Biochemist: A serine sits at the start of a helix in our target, a bacterial anti-sigma factor antagonist, offering a hydroxyl beside a largely hydrophobic surface. Facing it is a helical minibinder of 71 residues.

Target: MEMKPRMVGNVAVLAITGRLDANTVPPVQQWLEQATGAPGARVLVDLSETTFVDSTALATLVSALKRCQQGQGEFALCGLRRPVLMIFELTRLDKAFTIFVDADHALSVLNA

Starting binder: SDLRARLERIKRRVERAERRVPRGDFLGKLIVRLLYFIVRDVEERVDDPGKRREVRRKLNAADTLLGFLEN

Modelled complex:
Amino acid sequence: MEMKPRMVGNVAVLAITGRLDANTVPPVQQWLEQATGAPGARVLVDLSETTFVDSTALATLVSALKRCQQGQGEFALCGLRRPVLMIFELTRLDKAFTIFVDADHALSVLNA
Amino acid sequence: SDLRARLERIKRRVERAERRVPRGDFLGKLIVRLLYFIVRDVEERVDDPGKRREVRRKLNAADTLLGFLEN
Repeated sequence: MEMKPRMVGNVAVLAITGRLDANTVPPVQQWLEQATGAPGARVLVDLSETTFVDSTALATLVSALKRCQQGQGEFALCGLRRPVLMIFELTRLDKAFTIFVDADHALSVLNA
Repeated sequence: SDLRARLERIKRRVERAERRVPRGDFLGKLIVRLLYFIVRDVEERVDDPGKRREVRRKLNAADTLLGFLEN
């Protein structure tokens, strides 16, 4: 698992490559706690290179969504490949998140 | 084990939180559903000594989600 944070305008973007699971989540969780902690935070998690998520990964993403909502911020996901999207659909979490097809579409909305 | 005892305490907290989720709280209901999924995941692994770190991290994640429901 690799993670690549970047700023695009006012949006904090985290790209995750590989598996996001209980064994790999800690550095991602730490970054998300920092990025979503500020009032008005705008955060995008790019899952376009993410190959698998487990229940720990889902919990971490939901916790980040809740933190953004509490601070009046915005939280979005993008680039869910079919295997990962199916996990979101099975858990109905596809209905809780704002999900964009890719980072370019997400950033055009989040920076508007 | 202490991880088993922690799991049993978390299960009781999930049951209480489920009863308290307001009718219009869609995300709260999904969090409860995810918590039950995590509990099942942990139940399958909690007694395996080779999975202790994985189980601990899943239980920590459940604690965080419960915190959002309980305040």

Structural biologist: All the structures and binding effects we discuss come from computation, not measurement. Each step alters the best design so far, the template, and is judged against it.

Biochemist: Binder F37, in helix 2, rests against that serine, target S55, and against T91. Does F37I improve predicted binding?

Structural biologist: Yes, greatly, and it enters the template. I37 only grazes those residues, while binder R33 leaves its packing against target R92 and hydrogen-bonds to the backbone of target L90. The smaller side chain may let the helix settle more comfortably.

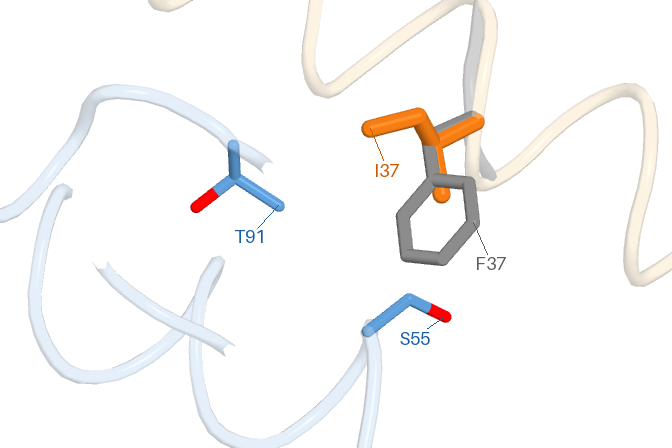
F37I beside target S55 and T91, with the old side chain gray, the new one orange and target residues blue. Throughout, dashed lines are the polar contacts of just the one model drawn; the text counts only contacts that most of the models share.

Biochemist: Binder R33 has that backbone bond, but lies near the like charge of target R92. Does R33F make this a better binder in the model?

Structural biologist: No, a much worse one. F33 lies against target T91, which apparently cannot make up for the lost hydrogen bond.

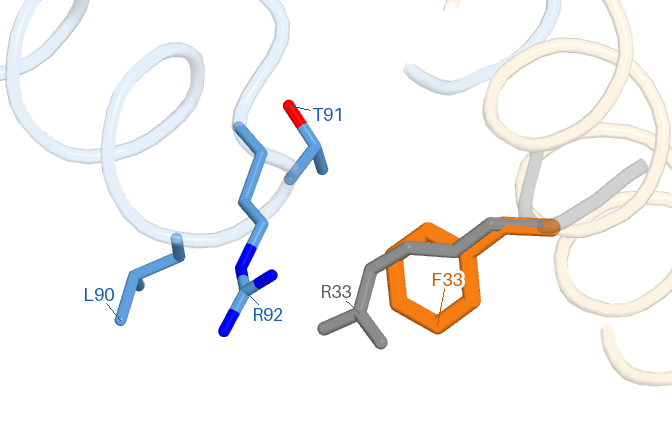
R33F with target L90, T91 and R92.

Biochemist: Binder R33 bonds to target L90, and binder D41 to target S55. Are R33A and D41F together expected to increase affinity?

Structural biologist: No; a large decrease is expected. Neither new residue keeps a stable contact. Losing both hydrogen bonds is the likely cause, though I can't divide the cost between them.

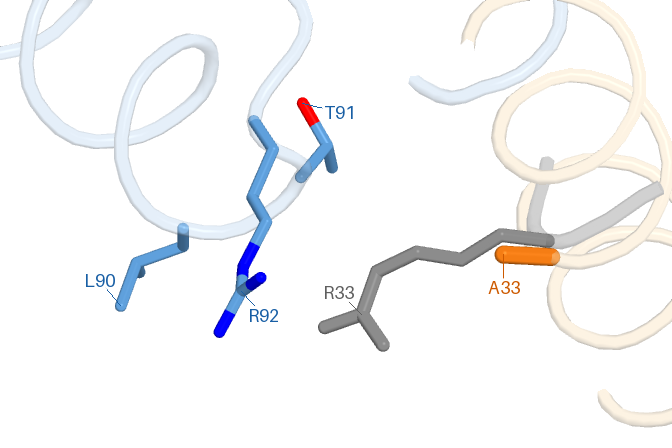
R33A with target L90, T91 and R92.

Biochemist: R33E reverses the charge of the arginine bonded to target L90, and E54W replaces a helix 3 glutamate that brushes target A22. Does the pair improve modelled binding?

Structural biologist: No, it makes it worse. Binder E33 forms a salt bridge with target R92, and W54 leans on A22. Both look attractive, but an exposed salt bridge may be worth less than the backbone bond, or the tryptophan may carry its own cost.

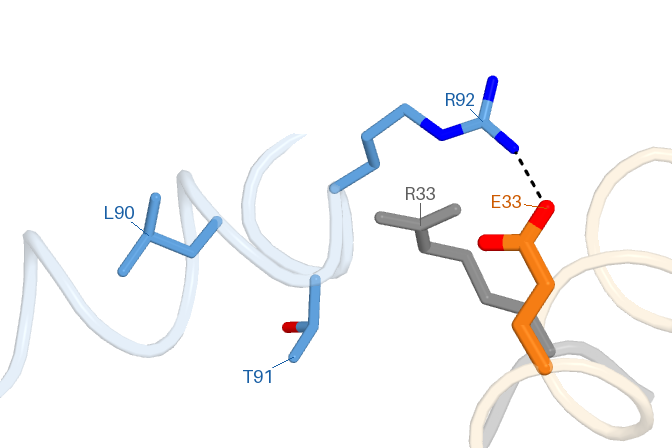
R33E with target L90, T91 and R92.

Biochemist: Take D41T with E54Y, changing the binder's hydrogen-bond partner for target S55 and its light contact with A22. Is that predicted to be a better binder?

Structural biologist: No, a far worse one. Y54 sits against A22, but T41 has no lasting contact. Threonine is shorter and uncharged, so it probably cannot replace aspartate opposite the serine, though the tyrosine could contribute too.

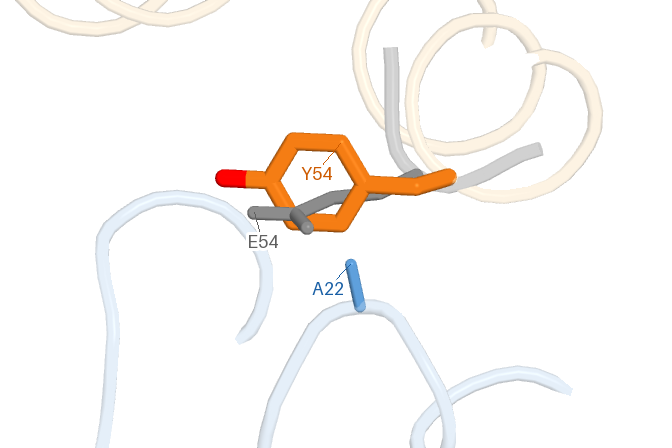
E54Y beside target A22.

Biochemist: Binder T64, in helix 3, skims target S63 and R67. Is T64W expected to raise affinity?

Structural biologist: No; a steep drop is expected. The prediction cannot place W64 reliably, so there are no contacts to interpret. The ring may simply be too bulky here.

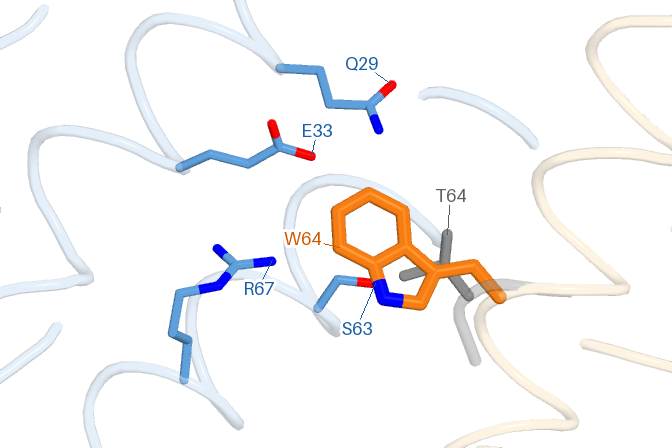
T64W with target Q29, E33, S63 and R67.

Biochemist: Binder I31, in helix 2, contacts target V62 and K66. Binder R57, in helix 3, touches target P26 and bonds to the backbone of A22 and N23. Do I31M and R57H improve predicted binding?

Structural biologist: Yes, and both join the template. M31 keeps the same partners, while H57 retains the A22 bond and nestles against A22 and P26. Binder I38 now meets target S55, and binder K58 meets A22, although binder L27 loses target L65 and K66, and R33 loses its L90 bond. Flexible methionine or compact histidine may fit better, but their effects aren't separated.

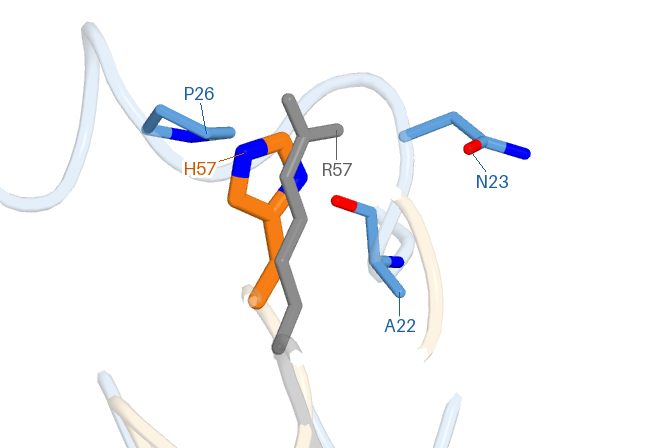
R57H with target A22, N23 and P26.

Biochemist: In helix 3, binder R53 just reaches target N23, and binder L65 covers target A59 and V62. Do R53Q and L65Q make a better binder in the model?

Structural biologist: No, a much worse one. Q53 has no stable partner. Q65 hydrogen-bonds to target Q29 and S63 and keeps A59, but loses V62, and contacts shuffle around the start of binder helix 2. I suspect the cost comes from putting a polar amide on a hydrophobic patch, though that substitution isn't isolated.

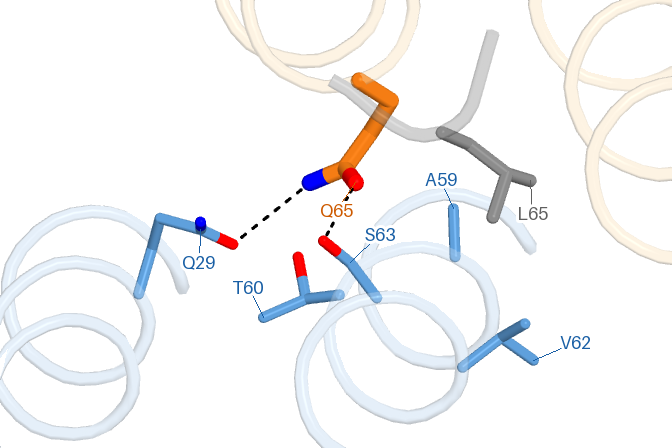
L65Q with target Q29, A59, T60, V62 and S63.

Biochemist: Binder H57 bonds to target A22 and touches P26, while binder K58 touches A22 and forms a salt bridge with target D54. Are H57V and K58F expected to increase affinity?

Structural biologist: Yes, an increase is expected, and both are carried forward. V57 fits against target A22, P26 and T56, and F58 against A22 and T56. Binder L27 regains target K66 and binder E54 settles on A22, while I38 leaves S55. Together, the nonpolar side chains seem to cover this patch well enough to outweigh the lost polar bonds.

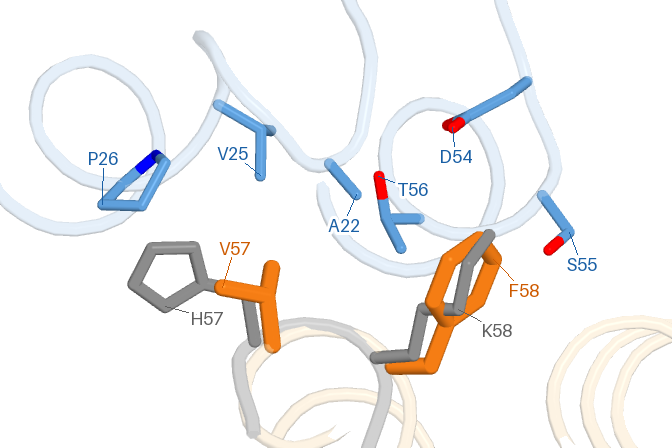
H57V and K58F with target A22, V25, P26, D54, S55 and T56.

Biochemist: Binder F26, early in helix 2, lies on target K95, and binder E54 on target A22. Do F26W and E54H improve computed binding?

Structural biologist: No, they weaken it. W26 adds target A96, and H54 adds packing and a hydrogen bond with target N23. Those contacts don't explain the decline.

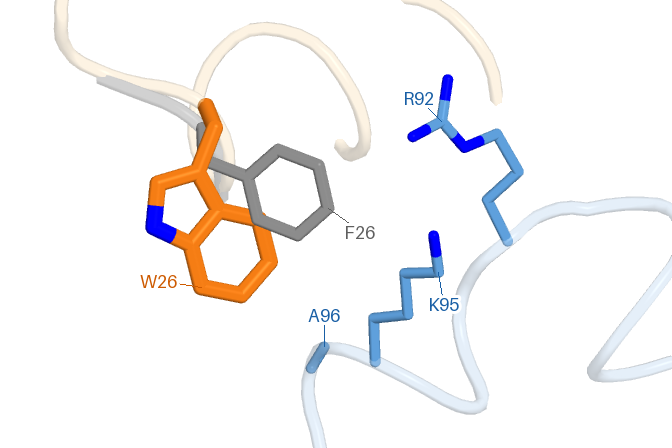
F26W with target R92, K95 and A96.

Biochemist: Binder L27 rests on target L65 and K66, and binder D41 still bonds to S55. Do L27D and D41S give a better predicted binder?

Structural biologist: No, a worse one. D27 forms a salt bridge with K66 but gives up the leucine's packing, and S41 hardly reaches S55. Either loss could be responsible.

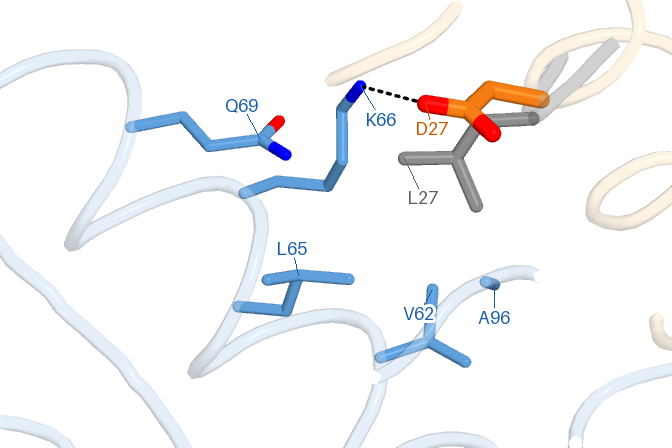
L27D with target V62, L65, K66, Q69 and A96.

Biochemist: Binder D2, in helix 1, has no regular contact with the target. Is D2P expected to increase affinity?

Structural biologist: No; essentially no change is expected, and the template stays. P2 makes no contact either, and proline is often tolerated at the very start of a helix.

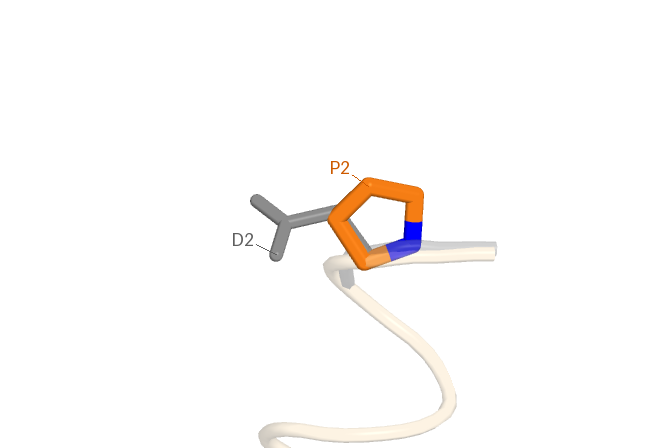
D2P, with no target residue near enough to draw.

Biochemist: Binder F58 lies against target A22 and T56. Does F58T improve predicted binding?

Structural biologist: No, it's roughly neutral, so F58 stays. T58 hydrogen-bonds to target T56, binder R33 regains its L90 bond and I38 returns to S55, while binder E54 and V57 lose A22 and T56 respectively. The gains and losses appear to cancel, suggesting the ring is dispensable.

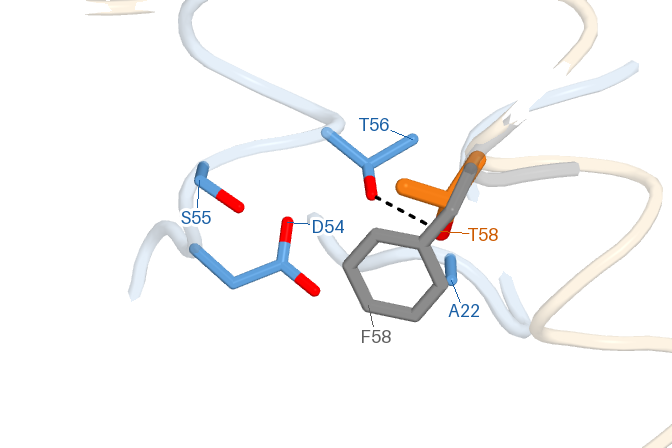
F58T with target A22, D54, S55 and T56.

Biochemist: Binder I37 grazes target S55 and T91, and binder V57 meets target A22, P26 and T56. Do I37N and V57L make a better binder in the model?

Structural biologist: No, a far worse one. N37 holds no contact, and L57 keeps only P26. Leucine may be a poor shape for that patch, and asparagine may remove useful hydrophobic bulk or destabilize helix 2.

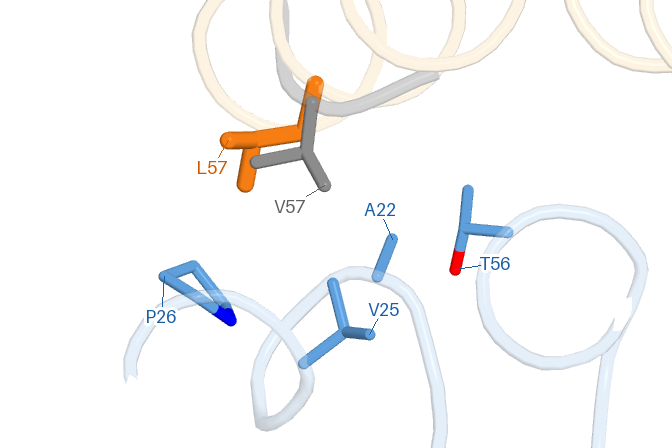
V57L with target A22, V25, P26 and T56.

Biochemist: Binder R56, in helix 3, has no consistent target partner. Should we expect R56K to raise affinity?

Structural biologist: No; it is expected to stay about level, and R56 remains. Lysine also stays clear of the target and preserves the charge, which is probably why little changes.

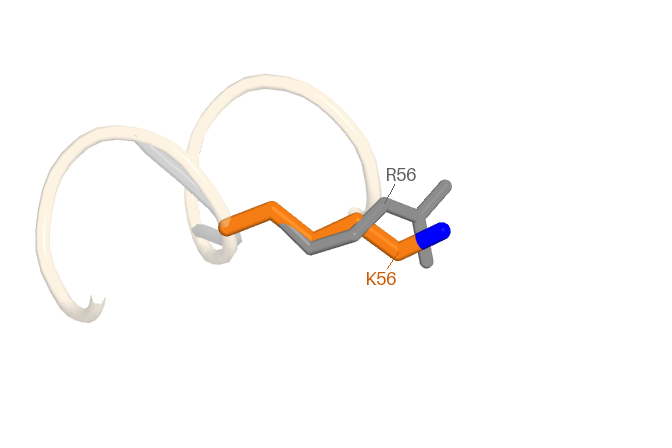
R56K, with no target residue near enough to draw.

Biochemist: Binder D2 is away from the interface, and T64 lightly touches target S63 and R67. Does D2P with T64D improve modelled binding?

Structural biologist: No, it's about neutral, and neither is kept. P2 again touches nothing on the target, while D64 lies near the like charge of target E33. Since D2P alone is neutral too, any repulsion seems mild.

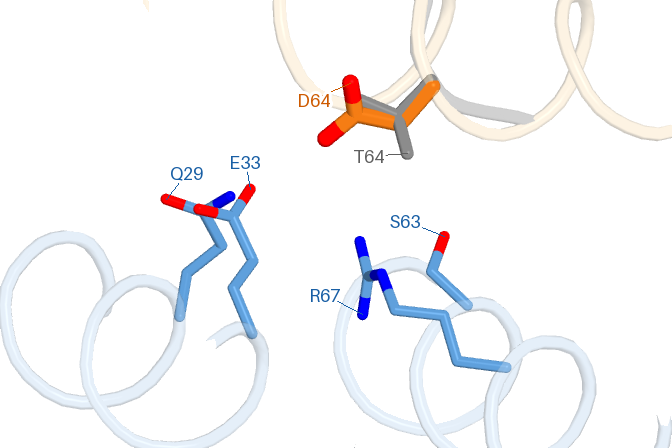
T64D with target Q29, E33, S63 and R67.

Biochemist: Binder L34, midway along helix 2, sits against target S55, L58 and A59. Does L34A make a better predicted binder?

Structural biologist: No, a much worse one. A34 loses all those contacts. Binder L30 picks up target A96 and R33 bonds to the backbone of target L90 and T91, while L27 loses K66. Alanine probably leaves a central cavity that these adjustments cannot offset.

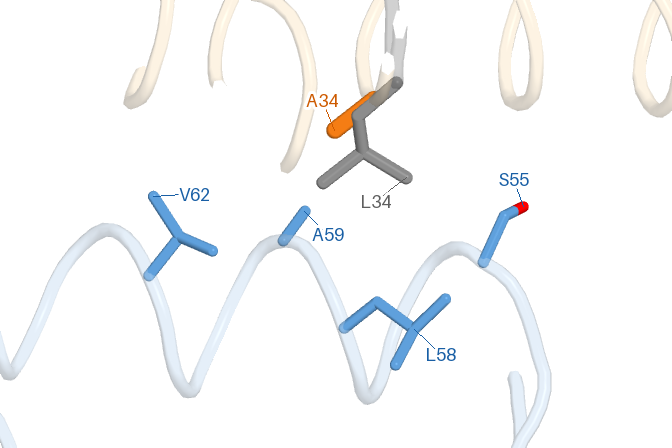
L34A with target S55, L58, A59 and V62.

Biochemist: Which design ranks highest overall?

Structural biologist: The template carrying I31M, F37I, R57V and K58F relative to the start. It is predicted to bind far better than the starting design, and its interface is modelled with confidence.

Its sequence: SDLRARLERIKRRVERAERRVPRGDFLGKLMVRLLYIIVRDVEERVDDPGKRREVRVFLNAADTLLGFLEN

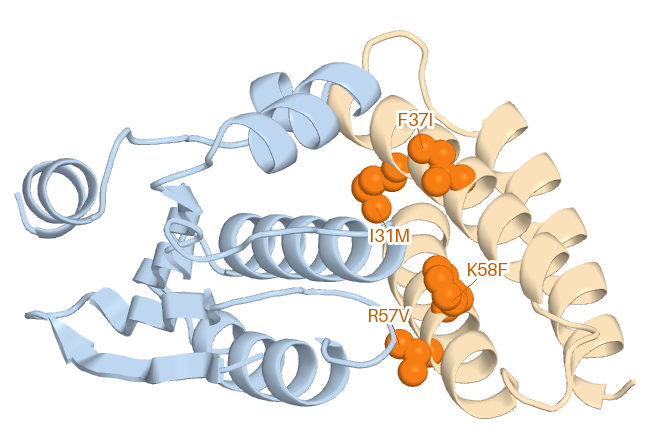
The whole final complex, with the target pale blue, the binder pale orange and side chains that differ from the start as orange spheres.

Biochemist: So what does this target want from a binder?

Structural biologist: The predictions favor a hydrophobic center, with binder L34 over target S55, L58 and A59, and binder M31 and L65 around target V62. Binder F26, L27, L30 and F68 extend that surface, though L30 and F68 are never varied. At binder position 37, isoleucine is strongly preferred to phenylalanine. By target A22, P26 and T56, they favor a compact valine at binder position 57, beside either phenylalanine or threonine at 58.

Among the polar residues, they favor keeping binder R33 near the backbone of target L90, although that bond comes and goes, and binder D41 opposite target S55. Every replacement of D41 fares worse, but always alongside another substitution.

They argue against shrinking binder L34 or putting tryptophan at 64 and, less certainly, against polar residues at 27, 37 and 65 or rings at 54. An added salt bridge or hydrogen bond is no guarantee of better predicted binding here, especially when hydrophobic packing is given up to make it.